# Side-chain replacements in a minibinder against a Phytophthora PfkB domain-containing protein

Target sequence: MTQTRRHILVVGSVGAYIVVEVDRMPARGETLSASKSDTGNVYPGGKGDNQAATIAKLIGADHPTLTTKMACQFGNDNHGNMIKETLQSVGVDTSLSSQAKCSSGLAVVFVYPDGDNSIVIVSGANSA

Starting binder sequence: FTMIIEYDDPDESEEVRALLAGLADFLLRNSSSMSLRELERIARAYLARADSRFGRRFRLHFFD

The predicted pose of the binder on its target:
Amino acid sequence: MTQTRRHILVVGSVGAYIVVEVDRMPARGETLSASKSDTGNVYPGGKGDNQAATIAKLIGADHPTLTTKMACQFGNDNHGNMIKETLQSVGVDTSLSSQAKCSSGLAVVFVYPDGDNSIVIVSGANSA
Amino acid sequence: FTMIIEYDDPDESEEVRALLAGLADFLLRNSSSMSLRELERIARAYLARADSRFGRRFRLHFFD
């Protein structure tokens, strides 16, 4: 066979991102509604995930000669499963990745009307 | 960091897959204890030996 198949392997981080659109941060003890009813979704993120997903979408899942692969450690939780499945859904080969013993990293991103944001990182939210 | 390794593997060789899995595991496990420059140097040396050993071309790109 003379066909050359090229592989693009991305090695990097993945994590879960919760994006909540708000008019402002709540004061201590205050309860606020988000500015949009469809906010608060959990998205895959991280530099590695963003690169692998972008490459796979540009190539297309069924490209005859190019394969996108990802090597990372998925958390041992529902977020890790969601991130893995999302990568697979756009055609990323995850067979070189492994599952960590801890839960996924998490970031909660509050987005304001002017496009600015505040981020709370929940690194210690591991289920341990 | 993000590292991208481009390579040819027309047969989808288990040897190449195992080599890359081992390198990726090493890089991920040491990402917090080693500098990016050291990680890049090790990855390039590892892949250079792999090029010689398997007759394949690996191209590596490092991003902060």

The target sequence came from a Phytophthora carbohydrate kinase PfkB domain-containing protein, and the binder was a 64-residue minibinder. All structures and binding outcomes described here were predicted by computation, and none was measured.

The site centred on the target strand running from R5 to V11. In the starting model, the binder's first strand paired with it through backbone hydrogen bonds from binder M3, I5, Y7 and D9 to target V11, L9, H7 and R5, respectively. From the binder's first helix, R17 lay against target L96, L20 against target L9, and A24 and L28 against target V11. Binder D8 formed a salt bridge with target R6. Each variant was built on and compared with the best design up to that point, called the baseline.

## 1. L27->M

The L27->M variant was predicted to bind more tightly than the starting design and became the baseline. Neither leucine nor the more flexible methionine made a lasting target contact from this position in the first helix. A salt bridge appeared elsewhere, between binder E6 and target R6, but the contacts offered no direct explanation for the gain.

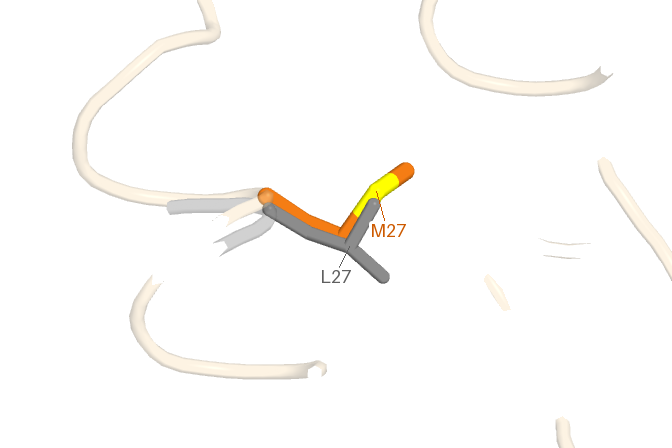
L27->M, with the old side chain gray and the new one orange; target residues, blue in other close-ups, were too distant to draw. These views use one predicted model apiece and draw its polar contacts as dashes; the discussion ignores those that don't recur across predictions.

## 2. E12->D + S32->R

The computed verdict on E12->D + S32->R was improved binding, and both replacements were kept. In the loop after the binder's first strand, the shorter D12 retained the packing against target H7 and the salt bridge to target K69. It lost the hydrogen bond to H7 and lay near the like charge of target D93, while binder Y7 lost its hydrogen bond to K69. In the first helix, R32 reached target S127, whereas serine had had no stable partner. The two contributions could not be separated.

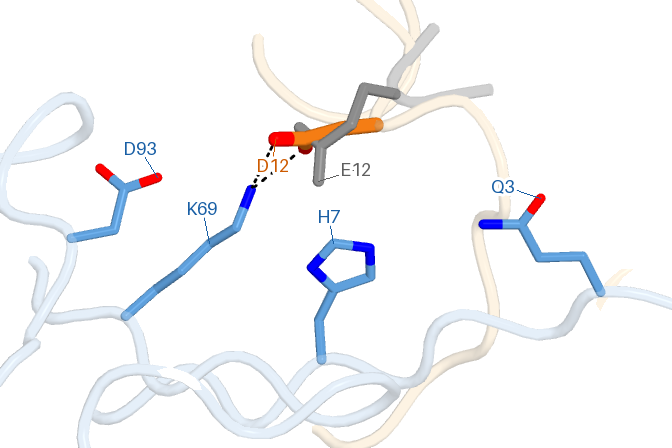
E12->D with target Q3, H7, K69 and D93.

## 3. E6->Q + D9->E + D12->P

The combination E6->Q + D9->E + D12->P was modelled as highly unfavorable for binding and was discarded. Neutral Q6 gave up the salt bridge to target R6, while E9 kept the backbone pairing with target R5. P12 lost the loop's hold on target H7 and K69, and binder R17 lost a salt bridge to target D93. The removal of several charge pairs may have been responsible, as may proline's constraint on the loop.

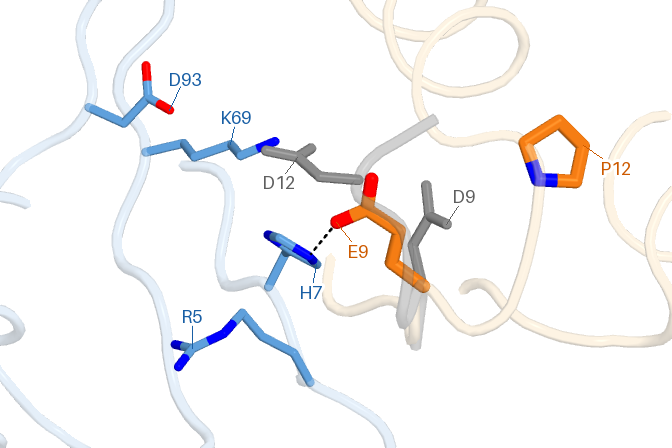
D9->E and D12->P with target R5, H7, K69 and D93.

## 4. L20->I

Introduced into the baseline, L20->I loosened predicted binding and was not retained. Leucine had packed against target L9 from the first helix, whereas isoleucine only grazed target L9 and L96. Binder D9 lost a hydrogen bond to target H7, and binder D12 disengaged from target H7 and K69. Because the two side chains are isomers, the result suggested that shape mattered here as well as hydrophobicity.

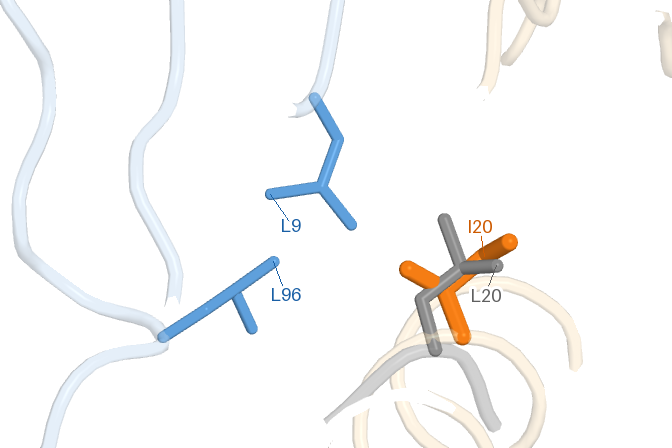
L20->I with target L9 and L96.

## 5. R17->D

The R17->D variant was predicted to engage the target about as strongly as the baseline, which stayed in place. Arginine had formed a salt bridge with target D93 and a hydrogen bond with target S95, but lay near the positive target K69. Aspartate paired with K69 instead and still rested on target L96, while binder D12 lost its contacts with target H7 and K69. These exchanges appeared to cancel.

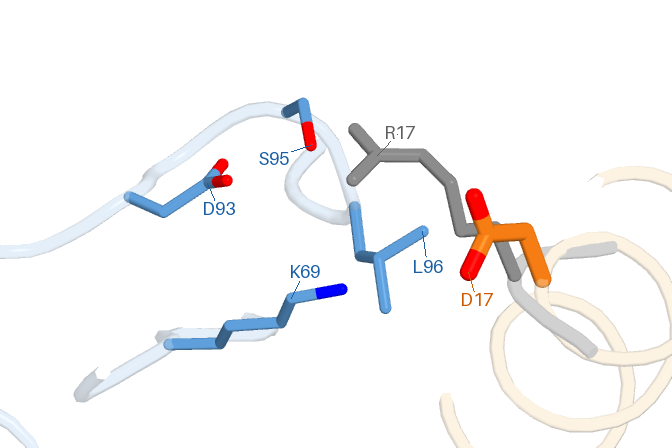
R17->D with target K69, D93, S95 and L96.

## 6. D8->E + G22->D

With D8->E + G22->D, computed binding was on par with the baseline, and neither replacement was kept. The longer E8 preserved the salt bridge to target R6 and the contact with target T4, and added packing against R6. Binder position 22, in the first helix, had no persistent target contact before or after. Binder R32 left target S127 without evident cost.

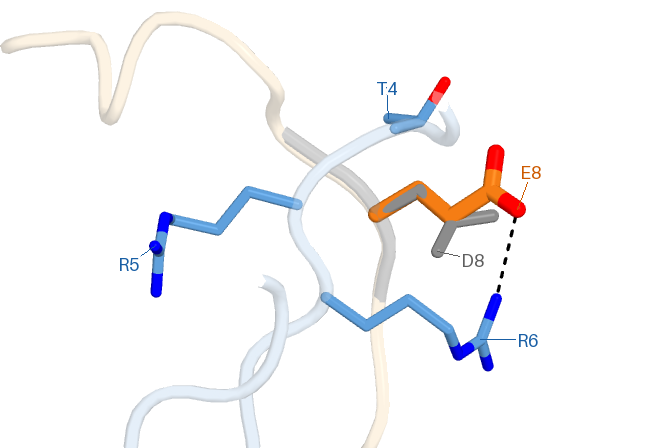
D8->E with target T4, R5 and R6.

## 7. L20->E

For L20->E, the predicted verdict was greatly reduced binding, so leucine stayed. Glutamate lay against target L9 and L96 and formed a salt bridge with target K69, while binder D12 lost its contacts with target H7 and K69. Placing a carboxylate between hydrophobic side chains probably cost more in lost hydration than the new charge pair returned.

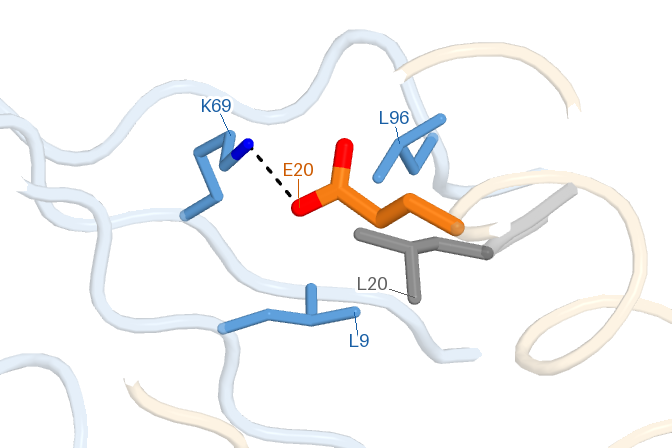
L20->E with target L9, K69 and L96.

## 8. M3->Y + E6->H + A21->D

The set M3->Y + E6->H + A21->D was strongly unfavorable for modelled binding and was dropped. Y3 kept both backbone pairing and packing with target V11, H6 exchanged the salt bridge to target R6 for contact with target I8, and D21, like alanine, only brushed target L96. Binder F1, I5 and L28 lost packing against target V11, L9 and G12, respectively. The bulky ring or the new charge may have disturbed this hydrophobic layer, but no replacement was tested alone.

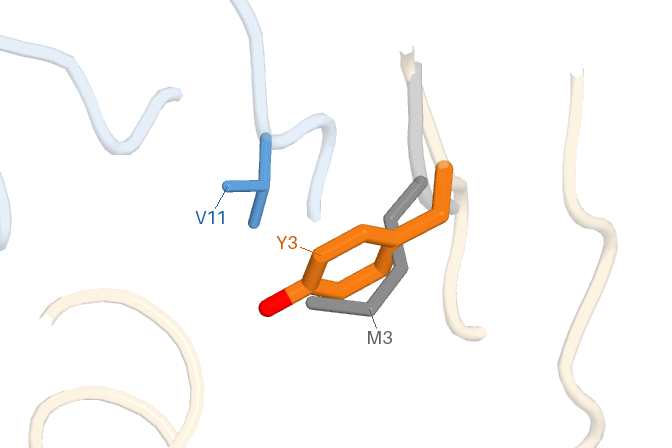
M3->Y with target V11.

## 9. F1->G

Built into the baseline, F1->G tightened predicted binding and was carried forward. The N-terminal phenylalanine had rested on target V11, whereas glycine scarcely reached target V11 and G12. Binder I4, however, gained packing against target V10. Removing the ring may have let the neighbouring strand settle more closely against the target.

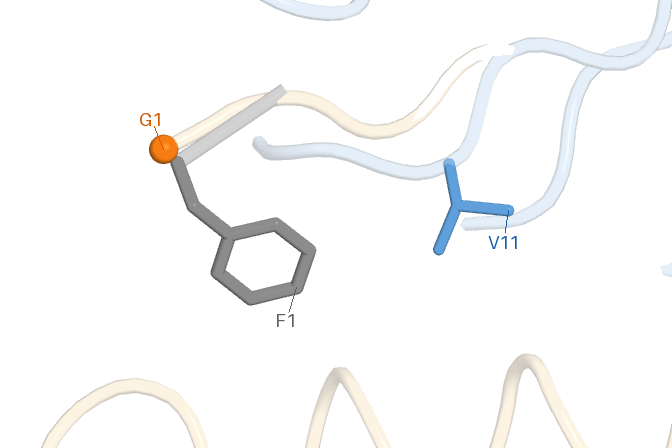
F1->G with target V11.

## 10. T2->S + L19->A + L36->A

The T2->S + L19->A + L36->A variant was computed to bind more tightly than the baseline and replaced it. Threonine had made only glancing contacts, but the smaller S2 packed against target K47 and hydrogen-bonded to target Q51, both helical residues. Binder positions 19 and 36, in the first and second helices, had no lasting target contact as leucine or alanine. Serine supplied the only evident interface change, although indirect effects of the alanines could not be excluded.

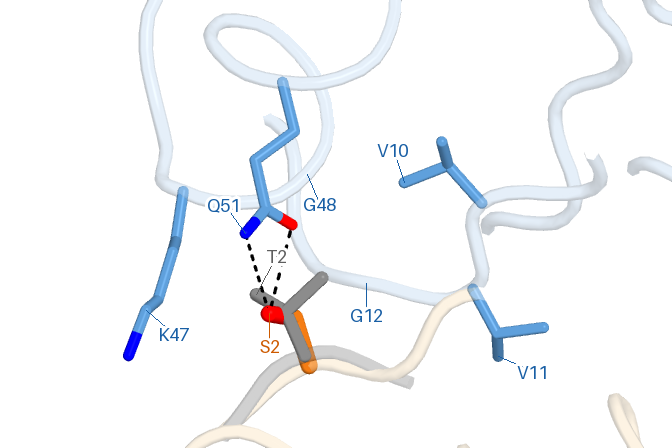
T2->S with nearby target residues, including V10, V11, K47 and Q51.

## 11. S2->A + D9->N + L28->E

The modelled verdict on S2->A + D9->N + L28->E was much weaker binding, and the variant was set aside. The binder could not be placed reliably on the target, so its new contacts were unknown. In the baseline, S2 had hydrogen-bonded to target Q51, D9 had paired with target R5, and L28 had covered target V11, G12 and C72. A charge on that nonpolar patch was one plausible cause, and loss of the serine hydroxyl another.

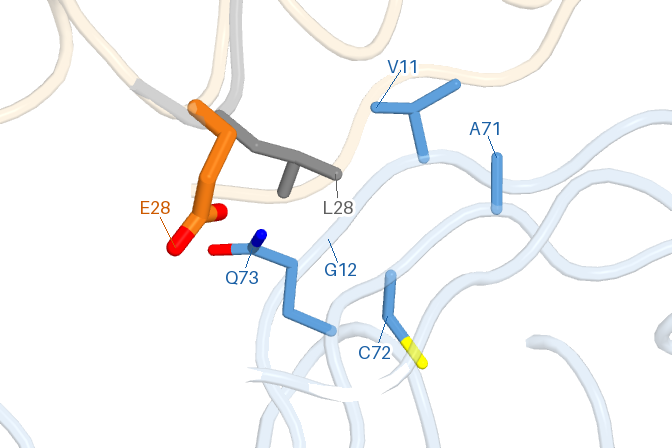
L28->E with target V11, G12, A71, C72 and Q73.

## 12. D12->A + L20->P + F63->V

Together, D12->A + L20->P + F63->V were predicted to be very unfavorable and were not kept. A12 no longer held target H7 or K69, P20 barely reached target L9, and V63 in the second strand remained as peripheral as phenylalanine had been. Binder S2 also lost target K47 and Q51. Proline lacks the amide hydrogen used within a helix and may have distorted the first one, but its share of the loss was unresolved.

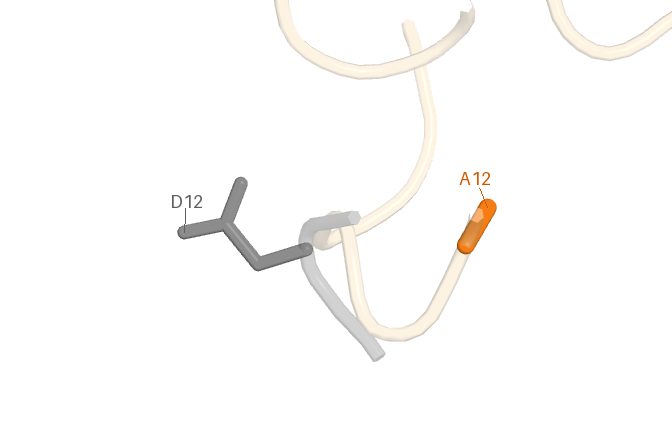
D12->A, with the old binder laid onto the new pose and no target residue near enough to draw.

## 13. G1->F + D8->E + D64->P

Added to the baseline, G1->F + D8->E + D64->P weakened computed binding and was discarded. E8 kept the salt bridge to target R6, and the C-terminal P64 kept a backbone hydrogen bond to target K47. F1 returned to target V11, while binder I4 lost target V10 and binder E6 lost its salt bridge to target R6. The change at I4 mirrored variant 9, which suggested, without proving, that the ring was again a hindrance.

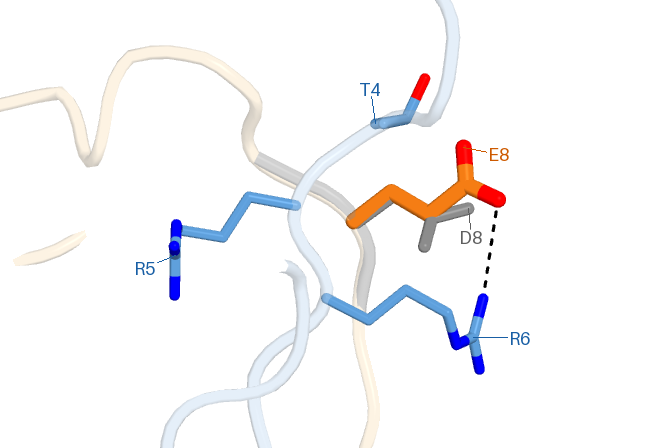
D8->E with target T4, R5 and R6.

## 14. D9->Y

The D9->Y variant was expected to engage the target less strongly than the baseline did, so aspartate was retained. At the end of the binder's first strand, tyrosine preserved the backbone hydrogen bonds to target R5 and H7. Elsewhere, binder E6 lost its salt bridge to target R6 and binder R32 left target S127. The contacts at position 9 itself did not explain the decline.

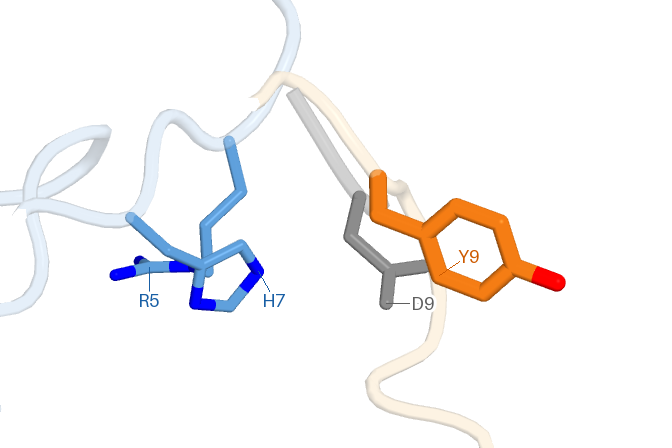
D9->Y with target R5 and H7.

## 15. D12->H

With D12->H, predicted binding was looser than the baseline's, and the replacement was dropped. Aspartate had packed against target H7 and paired with target K69, whereas histidine found no stable partner. Binder Y7 gained a hydrogen bond to K69, and binder R32 lost target S127. This single replacement suggested that an acid near the target lysine was useful and that a neutral hydrogen bond was a poor substitute.

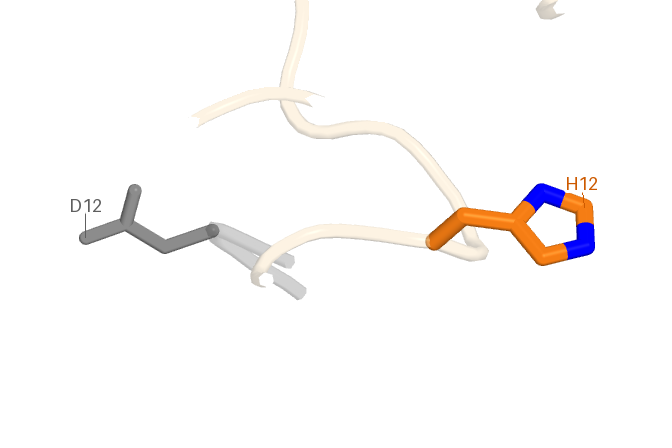
D12->H, with the old binder laid onto the new pose and no target residue near enough to draw.

## 16. R17->K

The computed verdict on R17->K was essentially unchanged binding, and arginine stayed. Lysine still lay against target L96 and no longer came close to the like charge of target K69. Arginine, aspartate and lysine had all kept the L96 contact with similar outcomes, so the sign of the charge at this helix position seemed to matter little.

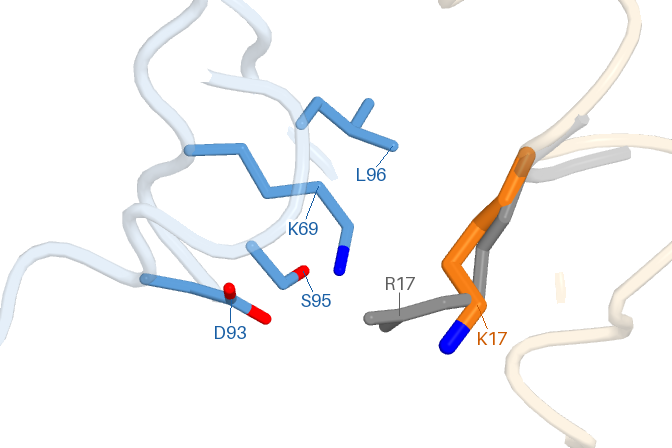
R17->K with target K69, D93, S95 and L96.

## 17. E6->L + D8->E

The pair E6->L + D8->E had no appreciable effect on modelled binding and was not adopted. L6 lost the salt bridge to target R6 and only skimmed target H7 and I8. E8 maintained its own bridge to R6 and packed against target T4 and R6, while binder P10 also reached T4. One acidic partner for the target arginine appeared sufficient.

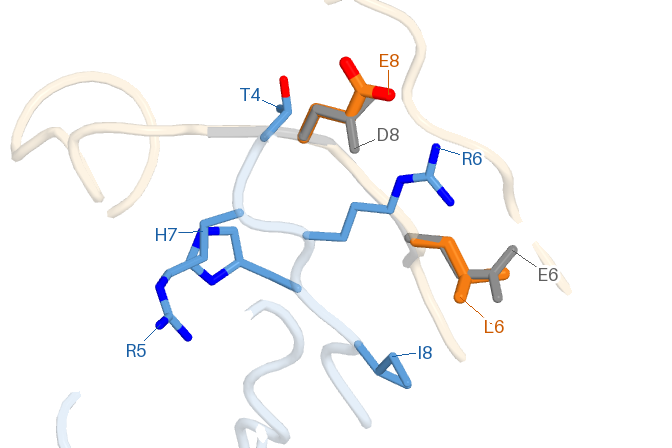
E6->L and D8->E with target T4, R5, R6, H7 and I8.

## 18. D8->E

Introduced alone, D8->E preserved predicted binding, and the baseline was unchanged. Glutamate kept the salt bridge to target R6 and added packing against target T4 and R6, and binder P10 again touched T4. These extra contacts brought no clear benefit, which implied that E8 had not masked a large penalty from E6->L in variant 17.

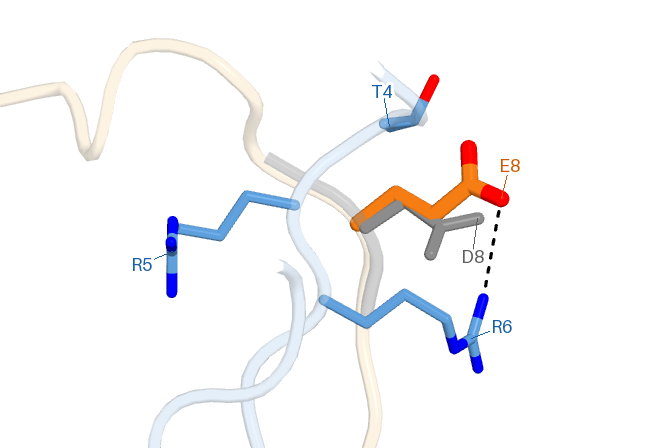
D8->E with target T4, R5 and R6.

## 19. L20->F + A24->V

The L20->F + A24->V variant was predicted to engage the target far less strongly than the baseline did and was rejected. Despite its size, F20 made only marginal contact with target L9, where leucine had packed. V24 kept target V11 and added target A71, while binder L28 lost target G12. Two larger side chains on one helix face may have overfilled the interface, although their effects were not separated.

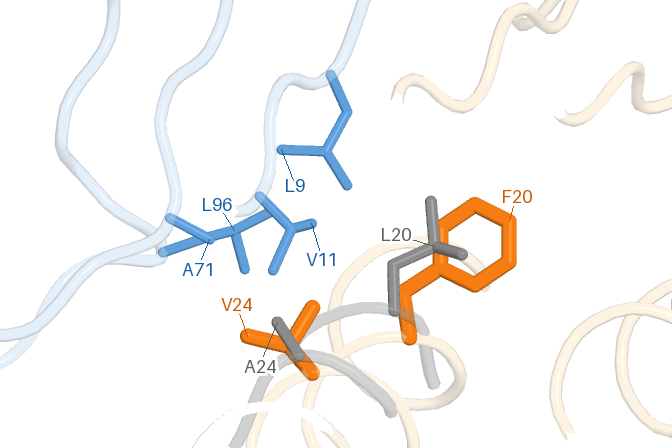
L20->F and A24->V with target L9, V11, A71 and L96.

## Final design and preferences of the target

The best design was variant 10, which carried L27->M + E12->D + S32->R + F1->G + T2->S + L19->A + L36->A. It was predicted to bind far better than the starting design, and its interface was modelled with confidence.

Final binder sequence: GSMIIEYDDPDDSEEVRAALAGLADFMLRNSRSMSARELERIARAYLARADSRFGRRFRLHFFD

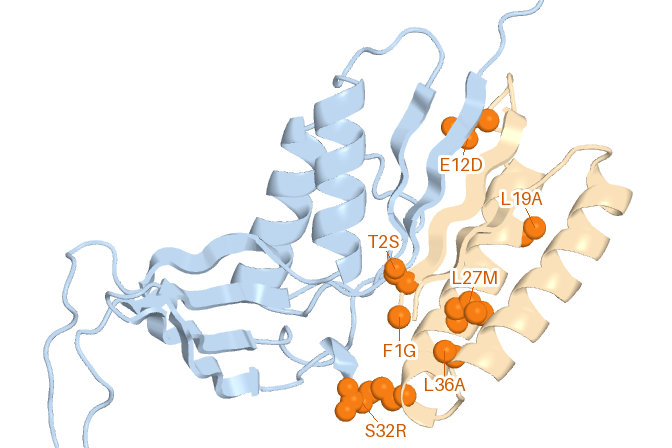
The final complex, with the target pale blue, the binder pale orange and side chains that differ from the start shown as orange spheres.

The predictions favored a binder that paired a strand with target R5 to V11, through the backbone of M3, I5, Y7 and D9, and covered target L9 and V11 with a closely fitting helix face of L20, A24 and L28. Leucine fared best at binder position 20, where even isoleucine was worse and glutamate much worse. At the binder's N terminus, glycine was preferred to phenylalanine, and S2 offered a small hydroxyl-bearing side chain to target Q51, although its benefit was never isolated.

Around this core, the predictions favored an acid at binder position 12, facing target K69, and aspartate over tyrosine at position 9. Either acid at binder position 8 served target R6, position 6 accepted leucine alongside E8, and position 17 accepted either charge. The changes to avoid were charge or altered branching at position 20, an aromatic ring at position 1, and loss of the acid at position 12. Added bulk, charge or proline in and around the hydrophobic face also accompanied large predicted losses in combined variants, and gaining a contact did not by itself signal a better design.